# Mutating a minibinder against a VapC9 PIN-like protein

The target is an archaeal VapC9 PIN-like domain-containing protein.

Target sequence: METNWTWNNPVIVMQRVIVDACGWVAVIEAGINIDKALMETFGSKNLALVPKVLEELESLNDKKLMIPMLVSKSESFIPSNVDSKHTDDLLFALSIEKGWPVLTVDTQLKRRLSQANQPWIEVIGNSHLRFVD

Starting binder: NDPEDTPEERRRKMLAQILKRILRPVVRERVRALERLRTAGGEEADMLRMMINTLQIIINILEMMIDKLQQ

Here is the predicted structure of the unmutated complex.
Amino acid sequence: METNWTWNNPVIVMQRVIVDACGWVAVIEAGINIDKALMETFGSKNLALVPKVLEELESLNDKKLMIPMLVSKSESFIPSNVDSKHTDDLLFALSIEKGWPVLTVDTQLKRRLSQANQPWIEVIGNSHLRFVD
Amino acid sequence: NDPEDTPEERRRKMLAQILKRILRPVVRERVRALERLRTAGGEEADMLRMMINTLQIIINILEMMIDKLQQ
Repeated sequence: METNWTWNNPVIVMQRVIVDACGWVAVIEAGINIDKALMETFGSKNLALVPKVLEELESLNDKKLMIPMLVSKSESFIPSNVDSKHTDDLLFALSIEKGWPVLTVDTQLKRRLSQANQPWIEVIGNSHLRFVD
Repeated sequence: NDPEDTPEERRRKMLAQILKRILRPVVRERVRALERLRTAGGEEADMLRMMINTLQIIINILEMMIDKLQQ
């Protein structure tokens, strides 16, 4: 974290959205303007990208996924307290560590987040985002 | 808790968890204010913008505290 806040400075938004591969795919396939949608729904367009998620997206080998754009909007994060190499475990652990929502449409991951009282952001109606707490 | 944690490390982890539990409803209230702002005008919109900014400040403070506790 590089931002400092003081009473005399403009408010800096520190919240980020943790990107799950399926969430990004759903955003792209729905044609959603991610910046506008996140600002309207959550109030932060800042993304957190786990390297394993980037690897998964790259493995799909699909230029329509606009991975360079995802990278340009993201800062890289790795959760500090997880032994697993499985992507869902990394996303879950980072969510717990930071308190940031996960952008996902994966039903199993959403159930796990819900049980841990963690929020997520999902694509609904193939058209817009919803913050779920 | 990690059994290898010192008492001080356990205290910091507990405090961070408490702060995260406080953070959640503050974030939710800011999201609700953003939703209302979409259709608000005049004085209501001004009040919502002030509330959103105030909540963002609180969120930033909580996140800074959590981050320091988890170093």

Nothing here is measured: both the structures and the effects on binding are computational predictions.

## The middle of the two binder helices

Is E63→K, on helix 2, likely to make the binder stickier toward the target?

No, it is predicted to be far less sticky. Binder E63 lies against target M14 and Q15 and hydrogen-bonds to target W100, whereas the lysine design has no reliable docked position. A long, positive side chain probably fits poorly here. The starting binder remains the template, meaning the best design so far, on which each new mutation is made.

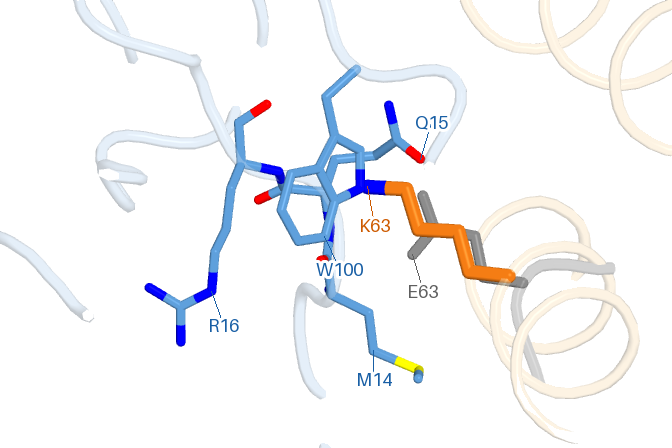
E63→K laid onto the template's pose near target M14, Q15 and W100, with the old side chain gray, the new one orange and target residues blue. Dashes in these pictures mark polar contacts in a single prediction; some don't hold up in repeat predictions, and the text doesn't count them.

Does R24→T, on helix 1, favour binding or disfavour it?

It strongly disfavours predicted binding. Binder R24 hydrogen-bonds to the target's N117 backbone, rests against its Q118, P119 and D133, and forms a salt bridge with D133. With threonine the placement becomes uncertain, suggesting that this template depends on arginine's reach or charge.

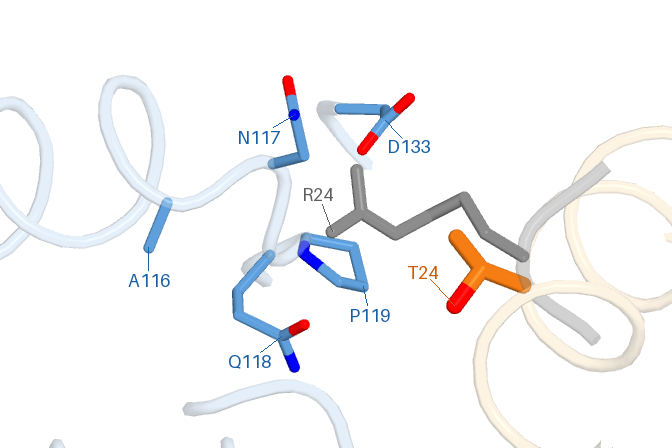
R24→T beside target N117, Q118, P119 and D133.

Is E63→L affinity-enhancing, affinity-reducing or affinity-neutral?

Affinity-reducing, by prediction. Leucine cannot make glutamate's hydrogen bond to target W100, and no trustworthy complex emerges. Its shape may suit the space beside target M14 and Q15 too poorly to compensate.

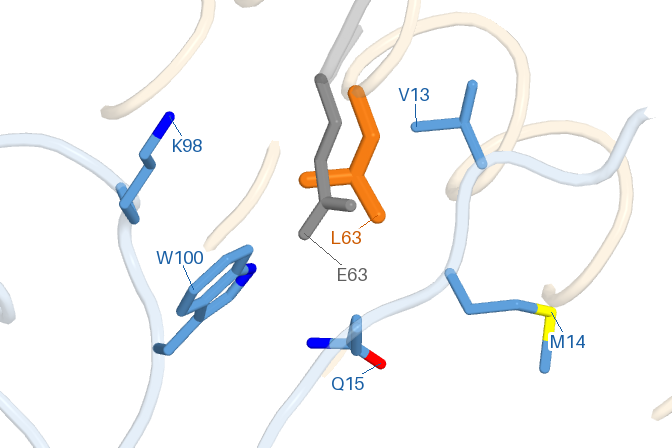
E63→L near target M14, Q15 and W100.

Would you call M64→V a gain or a loss for binding?

Seemingly neither; the prediction is a wash. The side chain trades target M14 for neighbouring V13, plausibly an even hydrophobic exchange. Binder R24 also loses its salt bridge to target D133 without evident cost. The template keeps M64.

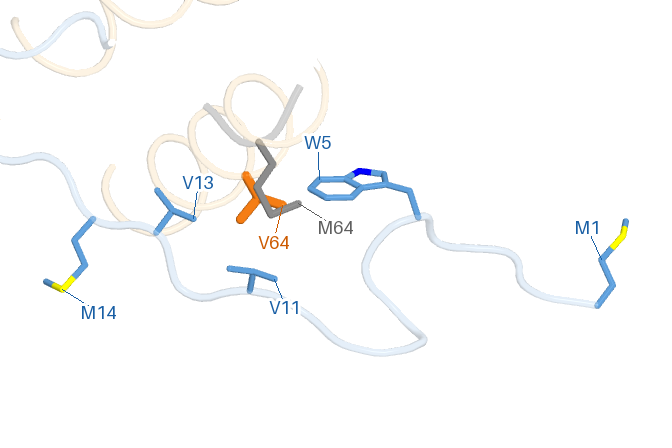
M64→V with target V13 and M14.

Does R24→L give better affinity than the template has?

No, the computed affinity is much poorer. Like threonine, leucine cannot reproduce arginine's polar links to target N117 and D133, and the binder again cannot be placed with confidence. Hydrophobic bulk appears to be no substitute.

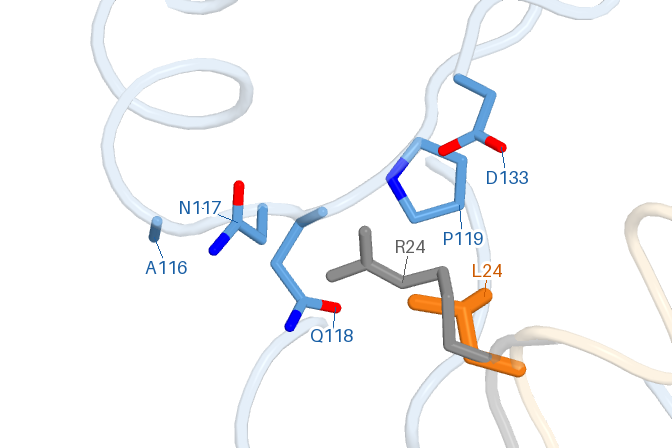
R24→L beside target N117, P119 and D133.

Is E63→Q likely to make the binder stickier?

Yes, it is predicted to be stickier, and Q63 enters the template. Glutamine meets target V13 in place of M14, Q15 and W100. Binder N60 gains packing against target I12, while binder R24 and R30 let go of target P119 and G43, respectively. These mixed shifts offer no clear explanation, though a neutral side chain may be easier to bury here.

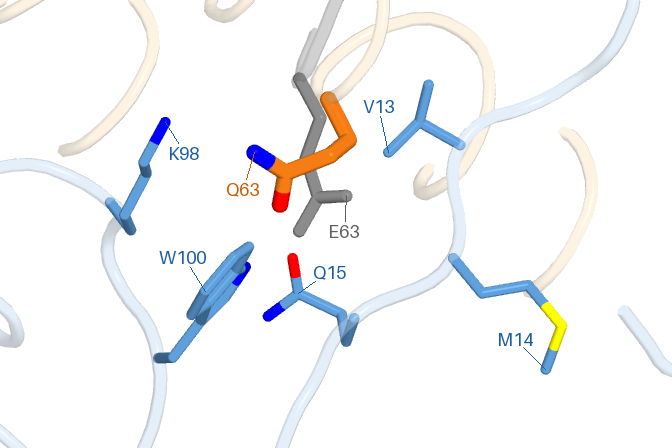
E63→Q among target V13, M14, Q15 and W100.

## The target's N-terminal stretch and F42

Does I57→V favour binding or disfavour it?

Neither, the prediction suggests, so I57 stays. Isoleucine leans on target W7, while the shorter valine only grazes target N4. Elsewhere, binder V27 picks up target F42. The tryptophan contact seems either minor or easily offset.

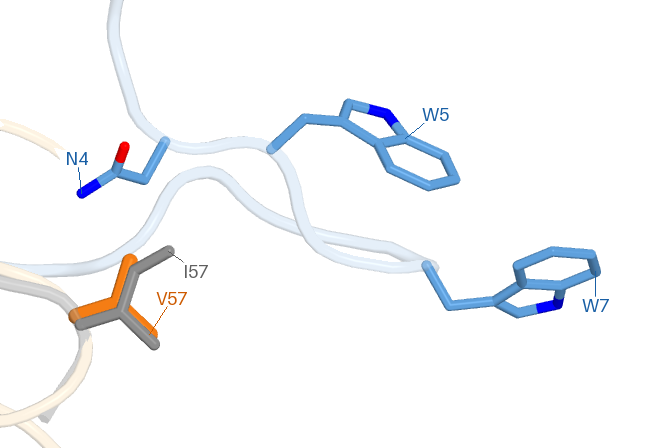
I57→V near target N4, W5 and W7.

How would you categorise R30→K: enhancing, reducing or neutral for affinity?

Strongly enhancing in the calculation, and K30 is carried forward. Both side chains hydrogen-bond to the backbone of target F42. On the other helix, binder N60 moves its packing from target I12 to M14, which binder Q63 now also reaches. Lysine may let the helices seat better, but its own contact does not explain so large a change.

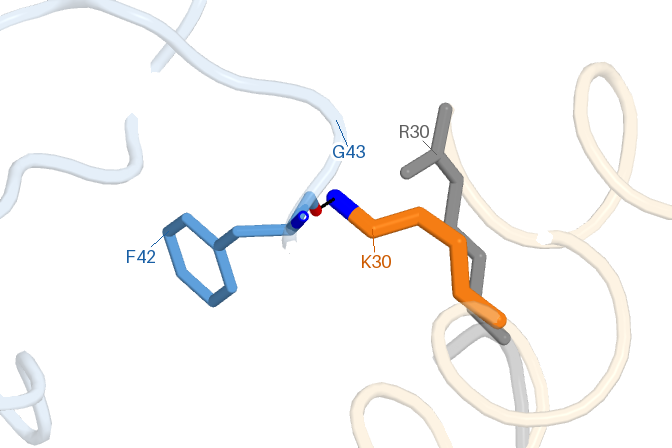
R30→K beside target F42 and G43.

## Helix 1 near target N117 and Q15

Is R24→S a gain or a loss for binding?

Computationally it is a wash, and R24 stays. In this template, arginine's only steady contact is a hydrogen bond to the target's N117 backbone, and serine makes no lasting contact. The contrast with threonine and leucine may reflect the changed background: with Q63 and K30, the binder perhaps relies less on position 24.

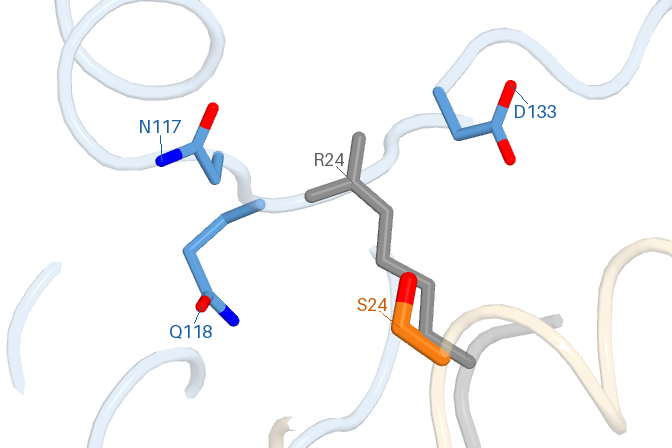
R24→S with target N117, Q118 and D133.

Does V27→T improve on the template's affinity?

Yes, the predicted affinity is better, and T27 joins the template. Valine sits against target F42 and F131. Threonine, similar in shape, keeps the F131 contact and adds a hydrogen bond to target Q15, while binder D67 regains a salt bridge with target K98. A hydroxyl seems well suited to this border between aromatic and polar surface.

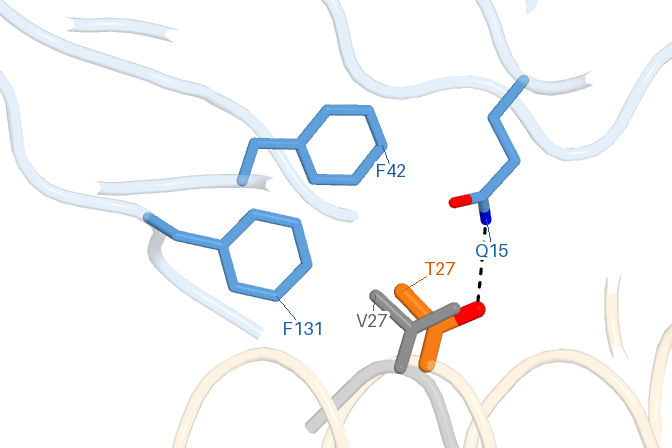
V27→T among target Q15, F42 and F131.

Is L23→Y likely to make the binder stickier?

No, modelled binding is about unchanged, so L23 remains. Leucine only brushes target Q15, K98 and G99. Tyrosine settles against Q15 and G99 and hydrogen-bonds to Q15, but binder K20 loses its hydrogen bonds to the backbone of target I96 and E97. The gains and losses may cancel.

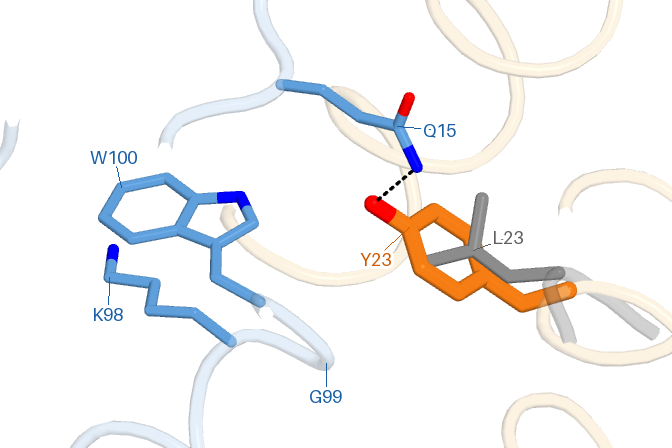
L23→Y near target Q15, K98 and G99.

Does K30→M favour binding or disfavour it?

It is predicted to disfavour binding heavily. Lysine now hydrogen-bonds to both target Q15 and the F42 backbone, whereas methionine merely skims F42. The salt bridge from binder D67 to target K98 also goes, and new packing by binder T27 and L34 does not make up the difference. The position probably needs a hydrogen-bond donor.

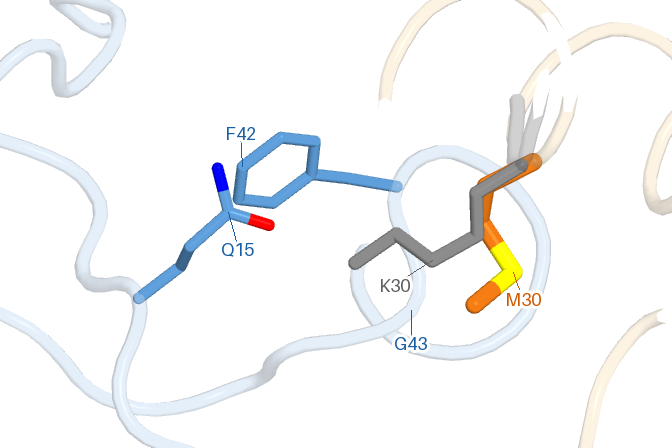
K30→M beside target Q15, F42 and G43.

## The binder's N-terminal end and early helix 2

Which describes E9→Q: affinity-enhancing, affinity-reducing or affinity-neutral?

Affinity-neutral, as computed. Neither side chain holds a contact with the target, so removing the charge presumably matters little. The template keeps E9.

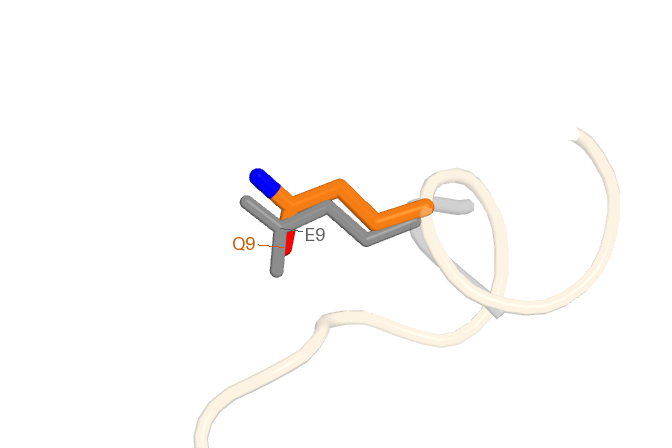
E9→Q, with no target residue close enough to be drawn.

Would you expect N53→Q to be a gain or a loss for binding?

Neither is predicted, and N53 stays. Asparagine lightly touches target N9, and the longer glutamine touches target V11 just as lightly. One marginal contact apparently replaces another.

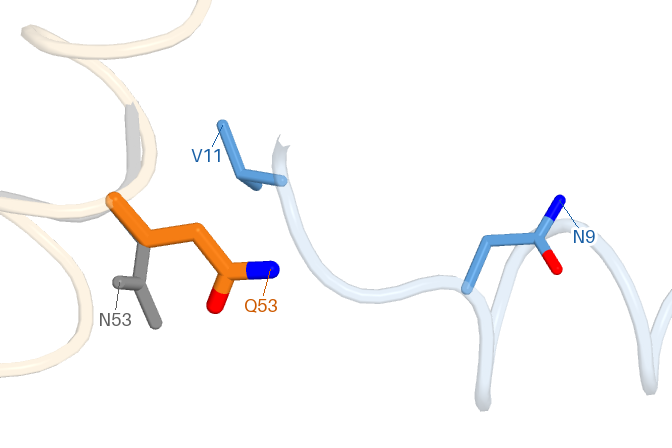
N53→Q near target N9 and V11.

## The hydrophobic surfaces around target F42 and M14

Does V31→K give better affinity than the template has?

No, far poorer affinity is expected. Binder V31 nestles against target F42 and F131, and the lysine design yields no dependable bound arrangement. Burying a long, charged side chain against these rings is probably costly.

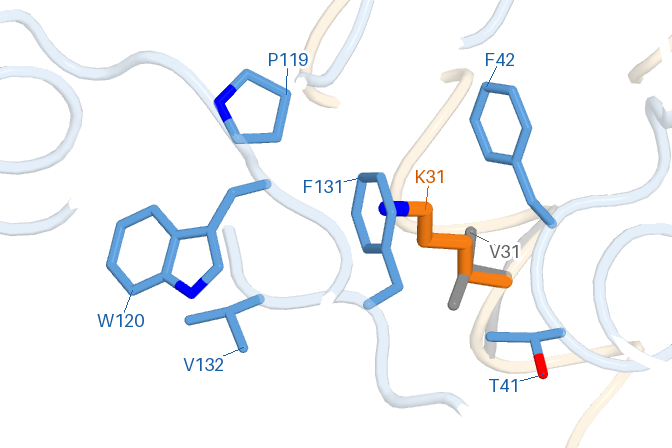
V31→K laid onto the template's pose near target F42 and F131.

Is I57→L likely to make the binder stickier?

No, predicted binding stays about the same, and I57 is retained. Isoleucine now rests on target V11, while leucine finds no stable partner. Together with the valine design, this suggests that position 57 contributes little.

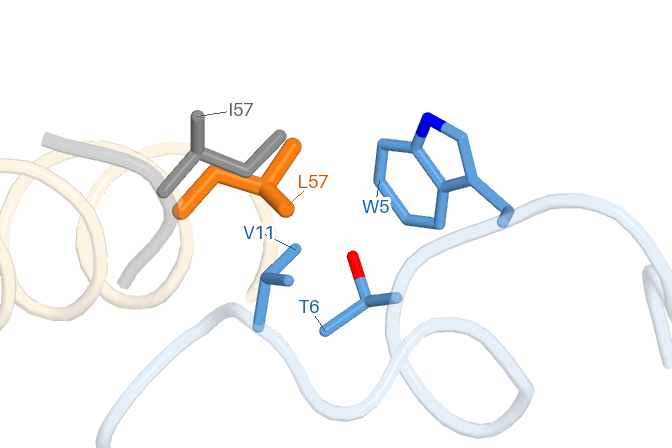
I57→L with target W5, T6 and V11.

Does L34→A favour binding or disfavour it?

It disfavours binding in the model. Leucine presses against target F42, while alanine only grazes target M39, E40, F42 and G43. Binder T27 gains contact with target F42, and binder K30 with target G43 and S44, but these apparently cannot replace leucine's hydrophobic bulk.

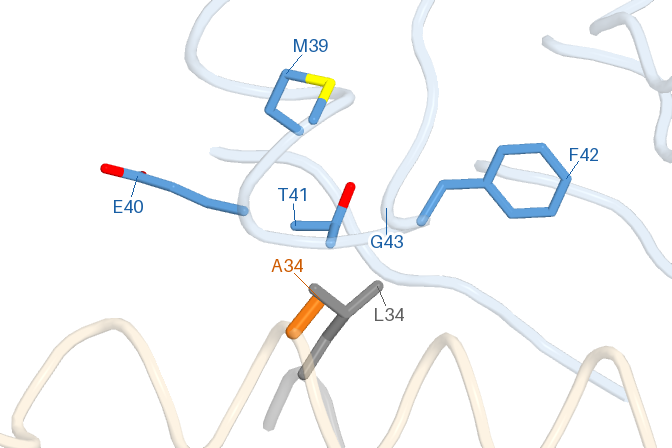
L34→A beside target M39, E40, F42 and G43.

Does Q63→V count as affinity-enhancing, affinity-reducing or affinity-neutral?

Affinity-enhancing, by prediction, and V63 is kept. In this template, glutamine lies against target M14 and W100 and hydrogen-bonds to W100 and the target's K98 backbone. Valine gives up those bonds and fits against target M14 and Q15. Binder M64 and D67 gain contact with target V13, and binder T27 with target F42, although other contacts lapse, including binder K30's hydrogen bond to target Q15. Compact nonpolar packing seems to outweigh the lost bonds. Leucine may be too large, though it was tried on a different template.

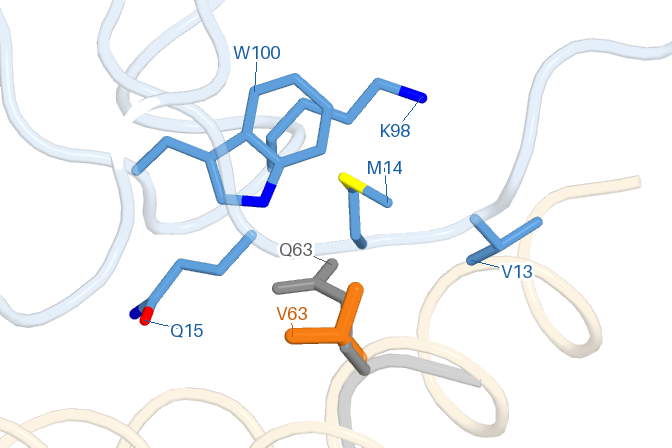
Q63→V among target V13, M14, Q15, K98 and W100.

## The whole interface

The best design overall carries V27→T/R30→K/E63→V and is predicted to bind far better than the starting binder, with a confidently modelled interface.

Its sequence: NDPEDTPEERRRKMLAQILKRILRPVTREKVRALERLRTAGGEEADMLRMMINTLQIIINILVMMIDKLQQ

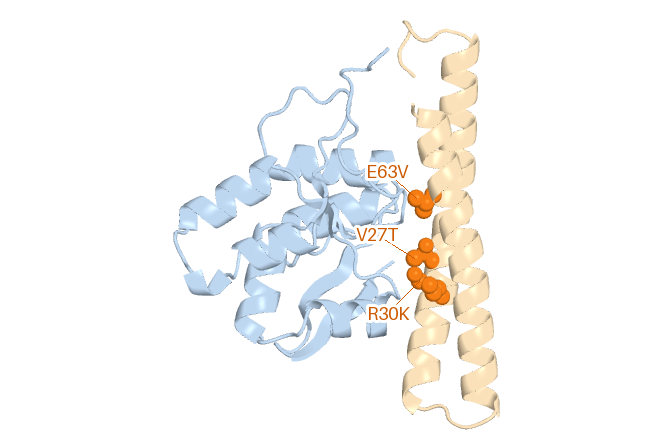
The final complex, with the target pale blue, the binder pale orange and the side chains that differ from the start as orange spheres.

On binder helix 1, the predictions favour hydrophobic cover for the target's phenylalanines: V31 against target F42 and F131, and the bulk of L34 against F42. Beside these they favour hydrogen-bond donors, with T27 reaching target Q15 and K30, preferred over arginine, reaching the F42 backbone. On helix 2 they favour a compact, uncharged residue at position 63 against target M14 and Q15, with valine ahead of glutamine.

Polar links surround this core in the model. Binder R24 and R28 pair with target D133, binder D67 pairs with target K98, and binder K20 and Q70 bond to the target backbone around E97. Of these positions only 24 is varied, and its importance appears to depend on the template.

The predictions argue against lysine at binder position 31 or 63, methionine at 30 and alanine at 34. At least on the starting binder, they also disfavour leucine at 63 and threonine or leucine at 24. The mutations tried at binder positions 9, 23, 53, 57 and 64 make little predicted difference.